The target was a protein containing an AAA-type ATPase core domain. Its binding site comprised strands near both ends of the chain, the hydrophobic surface between and beside them, and a neighbouring helix bearing nonpolar and basic side chains.

Target sequence: MSVTIDLHRKTFCMFGLRGTGKSTNANFICNSFGRKALVYDTLDEVPINAKYDSYLPKVRNSSPELETVIRKVKNSHYELFLIDEANRYCPSKPSPLPQEVADINDQCRHYNLALGYIARRPCQLNQDLTELADYLIIYHLKGKADIQYLNNLSQGLGKAVLILKKYQFILVMPDRSFKLMHEIEPDKLWLKRADAHIKGVSSHDR

Starting minibinder, 81 residues: MVLGPGIYEFPEVPLAEVLSPVAPYARSLFIQYVEAEAAGDLERAEKLRKMAIKALEKDLAETKDPEDRESKKEFLLYLNM

Predicted complex (target, then binder):
Amino acid sequence: MSVTIDLHRKTFCMFGLRGTGKSTNANFICNSFGRKALVYDTLDEVPINAKYDSYLPKVRNSSPELETVIRKVKNSHYELFLIDEANRYCPSKPSPLPQEVADINDQCRHYNLALGYIARRPCQLNQDLTELADYLIIYHLKGKADIQYLNNLSQGLGKAVLILKKYQFILVMPDRSFKLMHEIEPDKLWLKRADAHIKGVSSHDR
Amino acid sequence: MVLGPGIYEFPEVPLAEVLSPVAPYARSLFIQYVEAEAAGDLERAEKLRKMAIKALEKDLAETKDPEDRESKKEFLLYLNM
């Protein structure tokens, strides 16, 4: 049995610790958009031979820099903007969202733009992004606070995350129903090269 | 599977496959519990939950492989939430 989703003009969050398969899935999504995808490459982990575009931040953890890039993306050919380590720019409440993030999150359909937010832990990301997202993609997590948050978000979600096998993920639909998913098969050429670069590149471990 | 840019088809994992380390009887009770809860049959779900806990505790007590033991502890945590 399978589930079909359409990310165009939608928002989604992707959560998972290192080595869970999160980066493989993110790369899979970006490859399908090709040059219409832009990754805000917080950790300098986008492979040199990626089939999509990346922006390498110049100032560590700078929300103003991210906002400048968002203004450019609004008037661009991009159809996907994916922010890696989004929690660094959009930390948990009570910190407010950067204004351009809040605005683009509300208006992504107007700009023909899909928005993806990647973080390791749900507790670290501003809750508005998680709670308003059309889809959530959630890899295995163990932290008590994260499990409690997810259980509060949708009944049974946090406990379902606990029983995931390695590389499996939970897909959460807009109505907050969820299903357990098989691992994403990696692109052989991209991930083979990426697996050779362990330092500073999480997607290359699978 | 990618059906087009931004359009994905993901294969769902059957709950039986997730529970593959669990002994057949305990696994069957676990699955029936999940199905009863999803159907809103709360009285049947609670009965099945209690039976599944008992069966899984017995299964865990007989399990030696460390990885299988850890998985079964996580499944018990699921049932007790």
């Amino acid at each position: 049995m399978s589930v079909t989703i359409d990310l165009h003009r939608k928002t989604f969050c992707m959560f998972g610790l290192r080595g869970t398969g999160k980066s493989t899935n993110a790369n899979f999504i970006c490859n399908s958009f090709g040059r219409k995808a832009l990754v805000y490459d917080t950790l300098d982990e986008v492979p040199i031979n990626a089939k999509y575009d990346s922006y390498l931040p110049k100032v560590r953890n700078s929300s103003p820099e991210l906002e400048t890039v968002i203004r450019k993306v609004k008037n661009s050919h991009y159809e996907l903007f994916l922010i890696d380590e989004a929690n660094r720019y959009c930390p948990s409440k009570p910190s407010p969202l950067p204004q351009e993030v809040a605005d683009i999150n509300d208006q992504c359909r107007h700009y023909n733009l899909a928005l993806g937010y990647i973080a390791r832990r749900p507790c670290q990301l501003n809750q508005d992004l998680t709670e308003l997202a059309d889809y959530l993609i959630i890899y295995h997590l163990k932290g008590k606070a994260d499990i409690q948050y997810l259980n509060n978000l949708s009944q049974g979600l946090g406990k379902a995350v606990l029983i995931l096998k390695k590389y499996q993920f939970i897909l959460v639909m807009p109505d907050r129903s969820f299903k357990l998913m098989h691992e994403i098969e990696p692109d052989k050429l991209w991930l083979k090269r990426a697996d050779a670069h362990i330092k500073g590149v999480s997607s290359h471990d699978r | 599977m990618v059906l087009g840019p931004g359009i994905y088809e993901f294969p769902e994992v059957p709950l039986a496959e997730v529970l593959s380390p669990v002994a057949p009887y305990a696994r069957s009770l676990f699955i029936q519990y999940v199905e009863a809860e999803a159907a809103g049959d709360l009285e049947r779900a609670e009965k099945l939950r209690k039976m599944a806990i008992k069966a899984l505790e017995k299964d865990l007590a007989e399990t030696k492989d460390p990885e299988d033991r850890e998985s079964k502890k996580e499944f018990l945590l699921y049932l007790n939430m």

Nothing was measured: all structures and outcomes described here were computed. In the starting complex, the binder's second strand paired with the target's N-terminal strand, while its first and fourth helices approached the region around target Ile163. Each mutant was made from the running best and compared with it.

## Mutant 1: Glu12→Met

The Glu12→Met mutant was predicted to bind about as well as the starting design. This binder loop residue kept its backbone hydrogen bond to target Met1 and exchanged a salt bridge with target Lys179 for wider packing, including against Val3 and Met181. The changes may have offset each other, and Glu12 was retained.

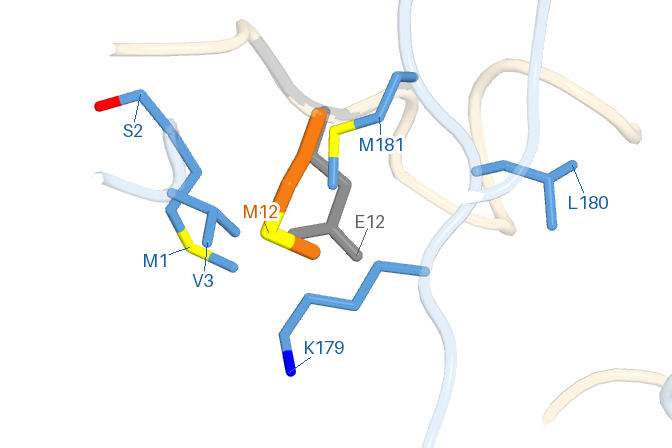
Glu12→Met, with the old side chain gray, the new one orange, and target residues including Met1, Lys179 and Met181 blue. Throughout, dashed lines are the polar contacts of just the one model drawn; the discussion ignores those that don't recur across predictions.

## Mutant 2: Val34→Ala

In silico, the affinity of Val34→Ala improved over the running best. Neither side chain at this position in the binder's second helix made a persistent target contact, so the interface offered no direct explanation. The mutation was carried forward.

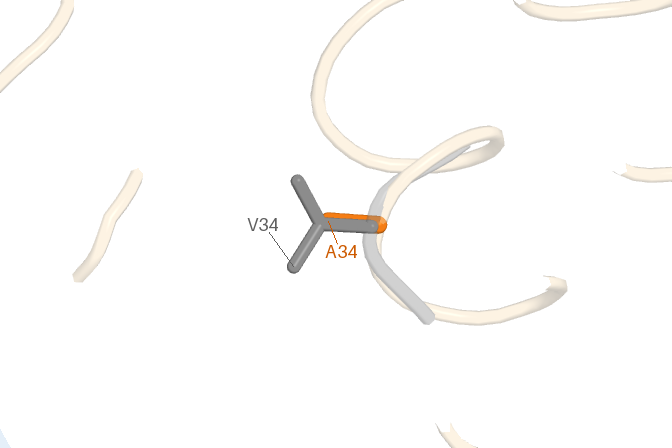
Val34→Ala, with no target residue near enough to be drawn.

## Mutant 3: Val2→Arg/Gly6→Ile

With Val2→Arg/Gly6→Ile, much predicted affinity was lost. In the binder's first strand, arginine gave up the valine's packing against target Phe28 and Ser32. In the following loop, isoleucine reached target His8 and Phe33 but lacked the glycine's backbone hydrogen bonds to Leu7 and Ser32. Either loss could have been responsible, and neither mutation was kept.

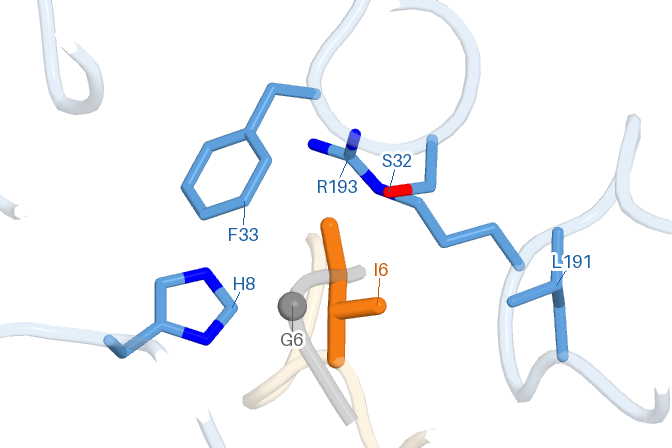
Gly6→Ile beside target His8, Ser32, Phe33 and Arg193.

## Mutant 4: Phe75→Ala

Phe75→Ala was a winner for predicted binding, by a wide margin. The phenylalanine, in the binder's fourth helix, had rested against target Ile163, which alanine only grazed. Elsewhere, binder Glu12 gained packing against target Val3 and Met181, and binder Pro21 against target Lys165. Removing the bulky ring may have let the rest of the binder settle more closely. This mutant became the running best.

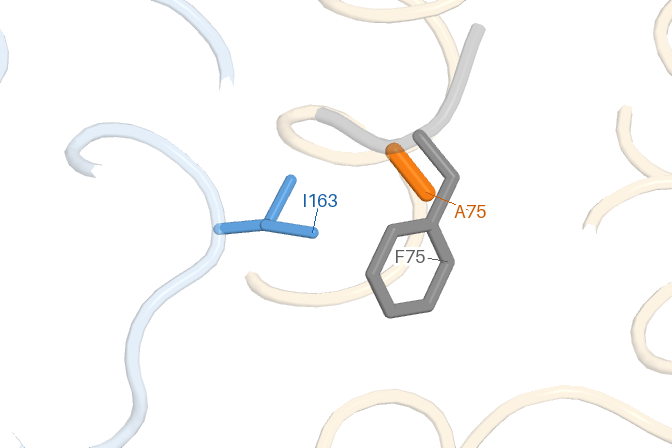
Phe75→Ala beside target Ile163.

## Mutant 5: Val18→Glu

Val18→Glu was expected to leave the binder far less able to bind. Valine in the first helix had lain against target Ile163 and Leu180. Glutamate added hydrogen bonds to target Lys165 and Gln168 but lost Ile163, and the salt bridge from binder Glu70 to target Lys142 also disappeared. The new bonds probably could not repay the cost of placing a charge against nonpolar surface, and Val18 stayed.

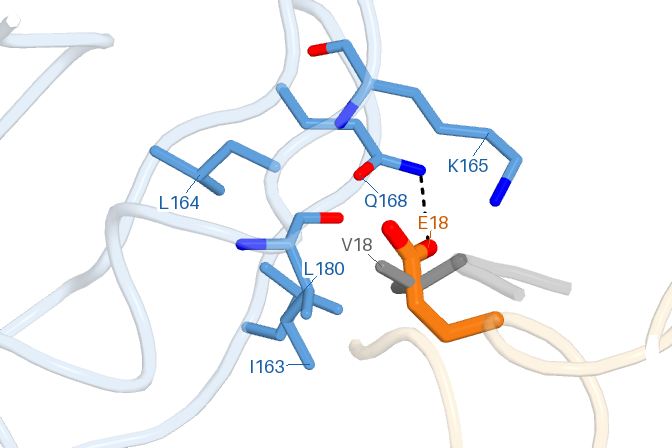
Val18→Glu among target Ile163, Lys165, Gln168 and Leu180.

## Mutant 6: Glu74→Asn/Leu77→Met

The computed affinity of Glu74→Asn/Leu77→Met rose above that of the running best. Both fourth-helix positions still touched target Leu162, although position 74 lost its hydrogen bond to target His140. Farther away, binder Ser20 and the backbone of Glu17 gained hydrogen bonds to target Lys165, suggesting a small adjustment in fit. Neither mutation could be credited alone, and both were carried forward.

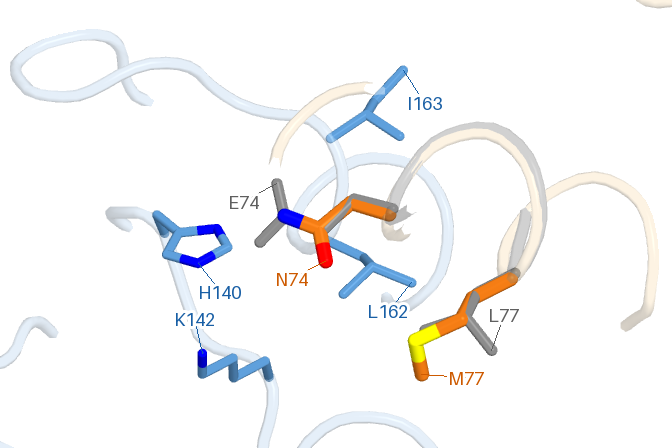
Glu74→Asn/Leu77→Met near target His140, Lys142, Leu162 and Ile163.

## Mutant 7: Tyr33→Arg

As a result of Tyr33→Arg, modelled affinity fell steeply. The tyrosine, in the binder's second helix, had only brushed target Lys159, and arginine found no lasting partner. Binder Glu9 lost its contacts with target Ser2, and binder Glu17 its bond to target Lys165. The effect was probably indirect, perhaps because the ring supported the binder's own fold. Tyr33 was retained.

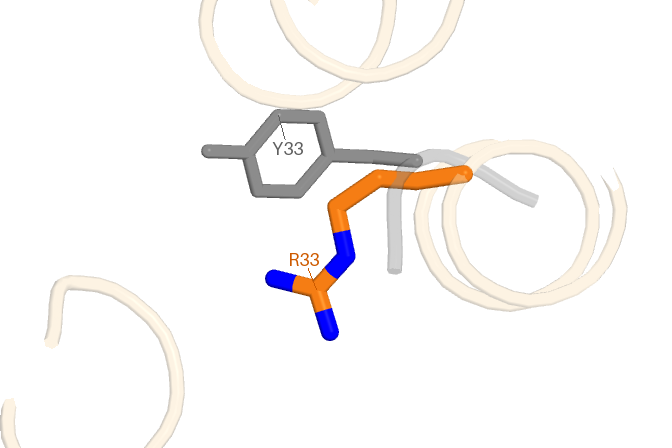
Tyr33→Arg, with the old binder superimposed on the new pose and no target residue close enough to draw.

## Mutant 8: Val2→Tyr/Glu37→Gln

Val2→Tyr/Glu37→Gln was a heavy loser for predicted binding. Tyrosine did not reproduce the valine's packing against target Phe28 and Ser32, while neutral glutamine in the second helix gave up a salt bridge with target Lys159. Their shares of the decline could not be separated, and the pair was discarded.

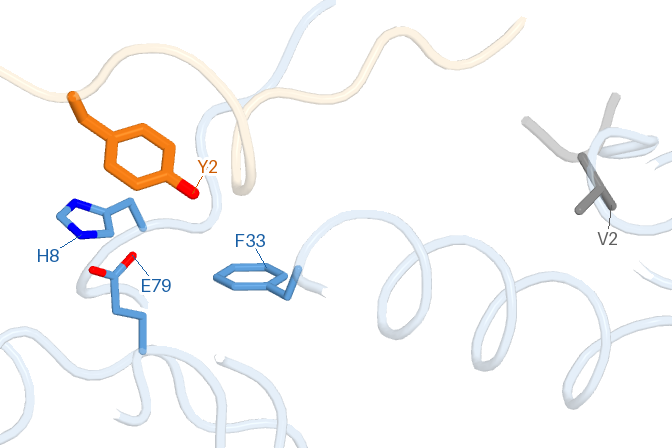
Val2→Tyr near target His8, Phe33 and Glu79, with the old binder superimposed on the new pose.

## Mutant 9: Pro5→Ile

Pro5→Ile was predicted to leave the binder about as able to bind as before. The loop kept its backbone hydrogen bond to target His8, and isoleucine added packing against that residue and target Phe33. The extra contact brought no evident benefit, so Pro5 stayed.

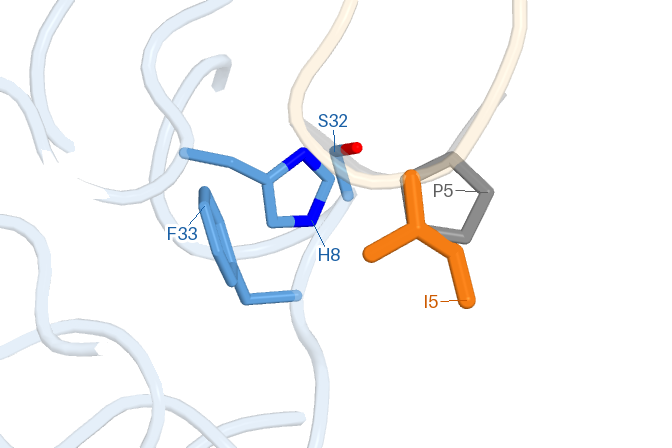
Pro5→Ile beside target His8, Ser32 and Phe33.

## Mutant 10: Leu15→Glu

In silico, the affinity of Leu15→Glu declined sharply relative to the running best. Leucine in the first helix had made only glancing contact with target Ile163 and Leu180, and glutamate made none that lasted. Binder Glu17 also lost its bond to target Lys165. A charge at the rim of this hydrophobic patch may have been costly, or may have disturbed the helix's own packing. The mutation was dropped.

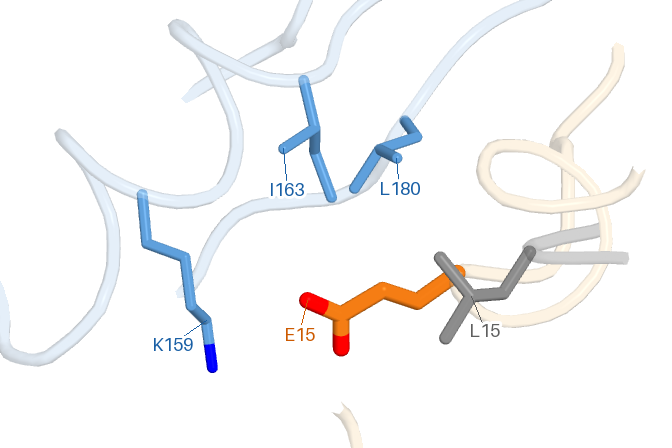
Leu15→Glu near target Lys159, Ile163 and Leu180.

## Mutant 11: Ile7→Tyr/Glu9→His

Ile7→Tyr/Glu9→His cost a great deal of predicted affinity. Both second-strand positions kept their partners and added others, tyrosine reaching target His8 and histidine bonding to target Thr4. Binder Val2 lost contact with target Phe28, but the contacts did not clearly explain so large a decline. The running best was unchanged.

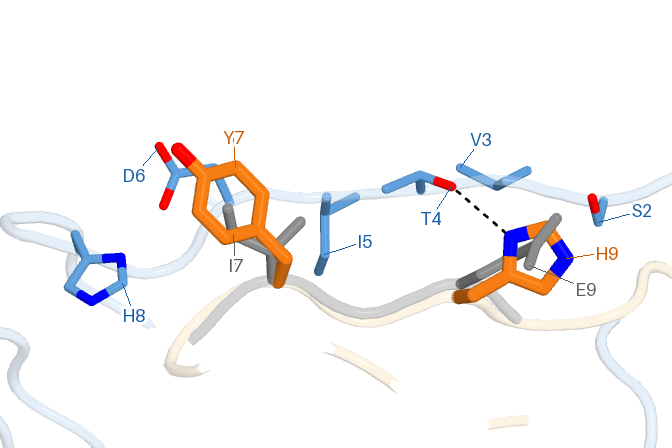
Ile7→Tyr/Glu9→His along target Ser2, Thr4, Asp6 and His8.

## Mutant 12: Val13→Tyr

Val13→Tyr came out far behind in modelled binding. This loop residue kept its backbone bond to target Leu180 and extended its packing to target Gln168 and His182. However, binder Gly4 and Gly6 both lost backbone hydrogen bonds to target Ser32. Accommodating the large ring may have shifted the binder at the far end of the paired strands. Val13 was retained.

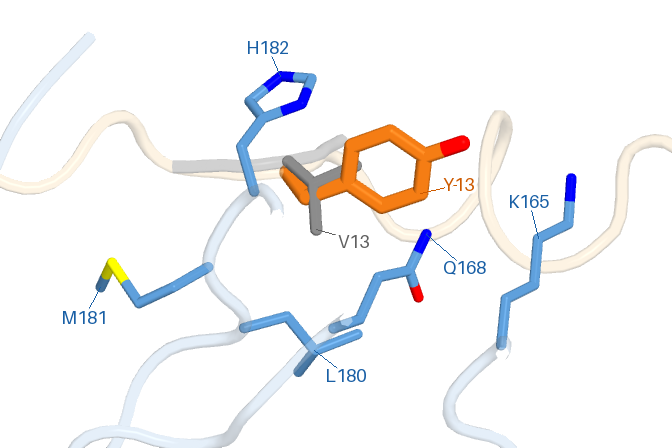
Val13→Tyr among target Gln168, Leu180, Met181 and His182.

## Mutant 13: Tyr8→Phe

The Tyr8→Phe mutant was expected to bind about as well as the running best. Phenylalanine preserved the second strand's backbone bond to target Ile5 and its packing against target Ile5, Leu7, Phe28, Ile29 and Ser32. The hydroxyl's bond to the Ile29 backbone was lost and appeared dispensable. The mutation was not adopted.

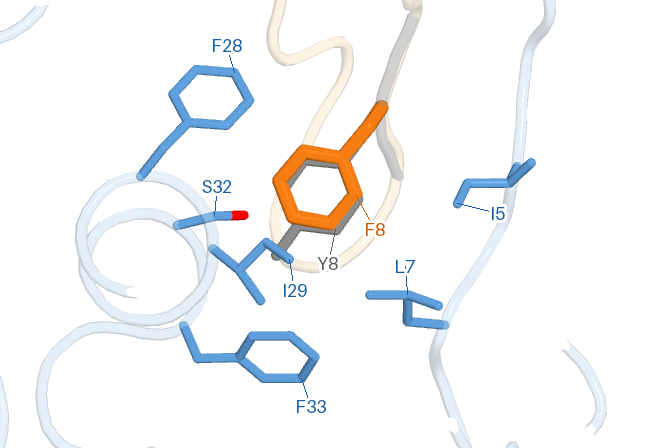
Tyr8→Phe among target Ile5, Leu7, Phe28, Ile29 and Ser32.

## Mutant 14: Tyr8→Met

The computed affinity of Tyr8→Met was on par with the running best. Methionine kept the backbone pairing and most of the packing, losing the side-chain contact with target Ile5 and the hydrogen bond to target Ile29. Hydrophobic bulk therefore seemed sufficient here without an aromatic ring. Tyr8 remained in place.

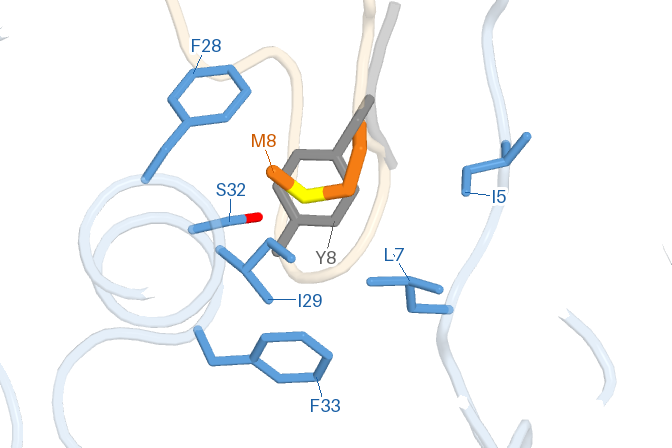
Tyr8→Met among target Ile5, Leu7, Phe28, Ile29 and Ser32.

## Mutant 15: Gly6→Asp/Tyr78→His

As a result of Gly6→Asp/Tyr78→His, predicted affinity was lost. The loop aspartate formed hydrogen bonds with target His8 but sat near the like charge of the target's own Asp6. In the fourth helix, histidine preserved packing against target Lys159 and Ile163 and added a bond to the Lys159 backbone. Charge repulsion or the smaller, more polar ring could have been to blame, and neither mutation was kept.

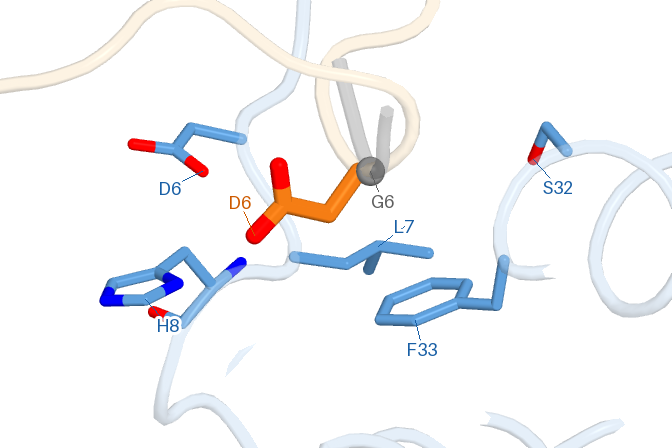
Gly6→Asp beside target Asp6, Leu7, His8 and Phe33.

## Mutant 16: Leu3→Val/Pro11→Asp

Leu3→Val/Pro11→Asp was neutral for predicted binding. Valine in the first strand lost only a marginal contact with target Thr4. Aspartate in the second strand maintained the proline's backbone bond and packing with target His182, which probably explained the tolerance. The pair was not carried forward.

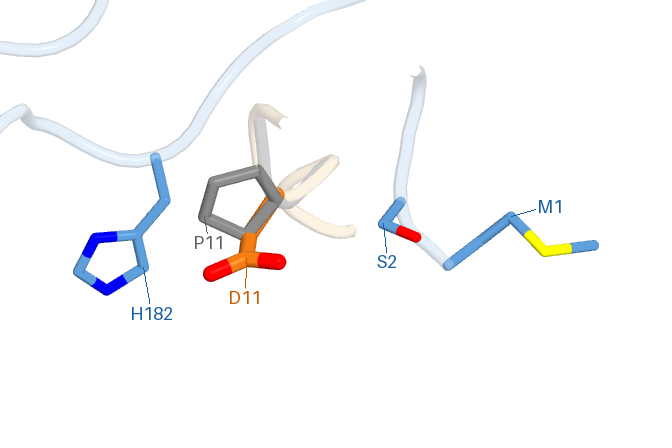
Pro11→Asp near target Met1, Ser2 and His182.

## Mutant 17: Val13→Ile

Val13→Ile was predicted to leave the binder less able to bind. Isoleucine kept the loop's contacts with target Leu180 and Met181 and added His182. However, neighbouring binder Glu12 lost its packing against target Val3 and Met181, and binder Glu17 its bond to target Lys165. Together with the larger decline for tyrosine, this suggested little room beyond valine, which was retained.

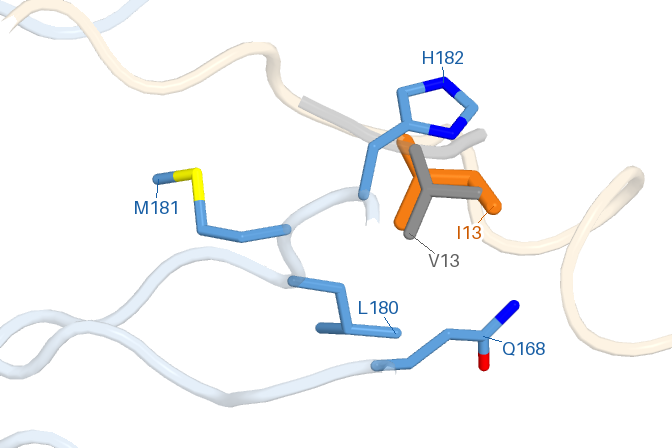
Val13→Ile among target Gln168, Leu180, Met181 and His182.

## The resulting design

The best design overall was mutant 6, carrying Val34→Ala/Glu74→Asn/Phe75→Ala/Leu77→Met. Its predicted binding was far better than that of the start, and its interface was modelled with confidence.

Final sequence: MVLGPGIYEFPEVPLAEVLSPVAPYARSLFIQYAEAEAAGDLERAEKLRKMAIKALEKDLAETKDPEDRESKKNALMYLNM

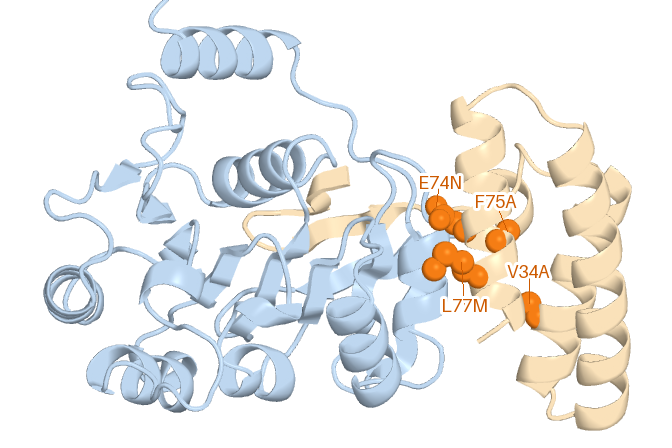
The final complex, with the target pale blue, the binder pale orange and side chains that differ from the start as orange spheres.

The predictions favoured a binder whose residues 6 to 13 made backbone hydrogen bonds to both the target's N-terminal segment and its Leu180 and His182. Binder position 8 accepted a large, mostly nonpolar side chain, whether tyrosine, phenylalanine or methionine. Binder Phe10, never varied, lay against target Ile5, Phe28, Phe169, Met181 and Ile184. Compact valine was preferred at position 13, whereas positions 3, 5, 11 and 12 tolerated the substitutions tried. Every mutant that replaced binder Val2 or Gly6 fared worse, although each carried a second mutation.

Around target Ile163 and Leu180, the predictions favoured aliphatic side chains over glutamate at binder positions 15 and 18, and alanine over phenylalanine at 75. Binder Asn74, Met77 and Tyr78 covered target Leu162, Ile163 and Lys159, while binder Glu37 and Glu70 formed salt bridges with target Lys159 and Lys142, respectively. Despite little or no target contact, tyrosine was preferred at binder position 33 and alanine at 34. The changes to avoid were charge beside the hydrophobic patch, arginine at 33, and excess bulk at 13 or 75. Additional contacts alone were a poor guide to predicted affinity.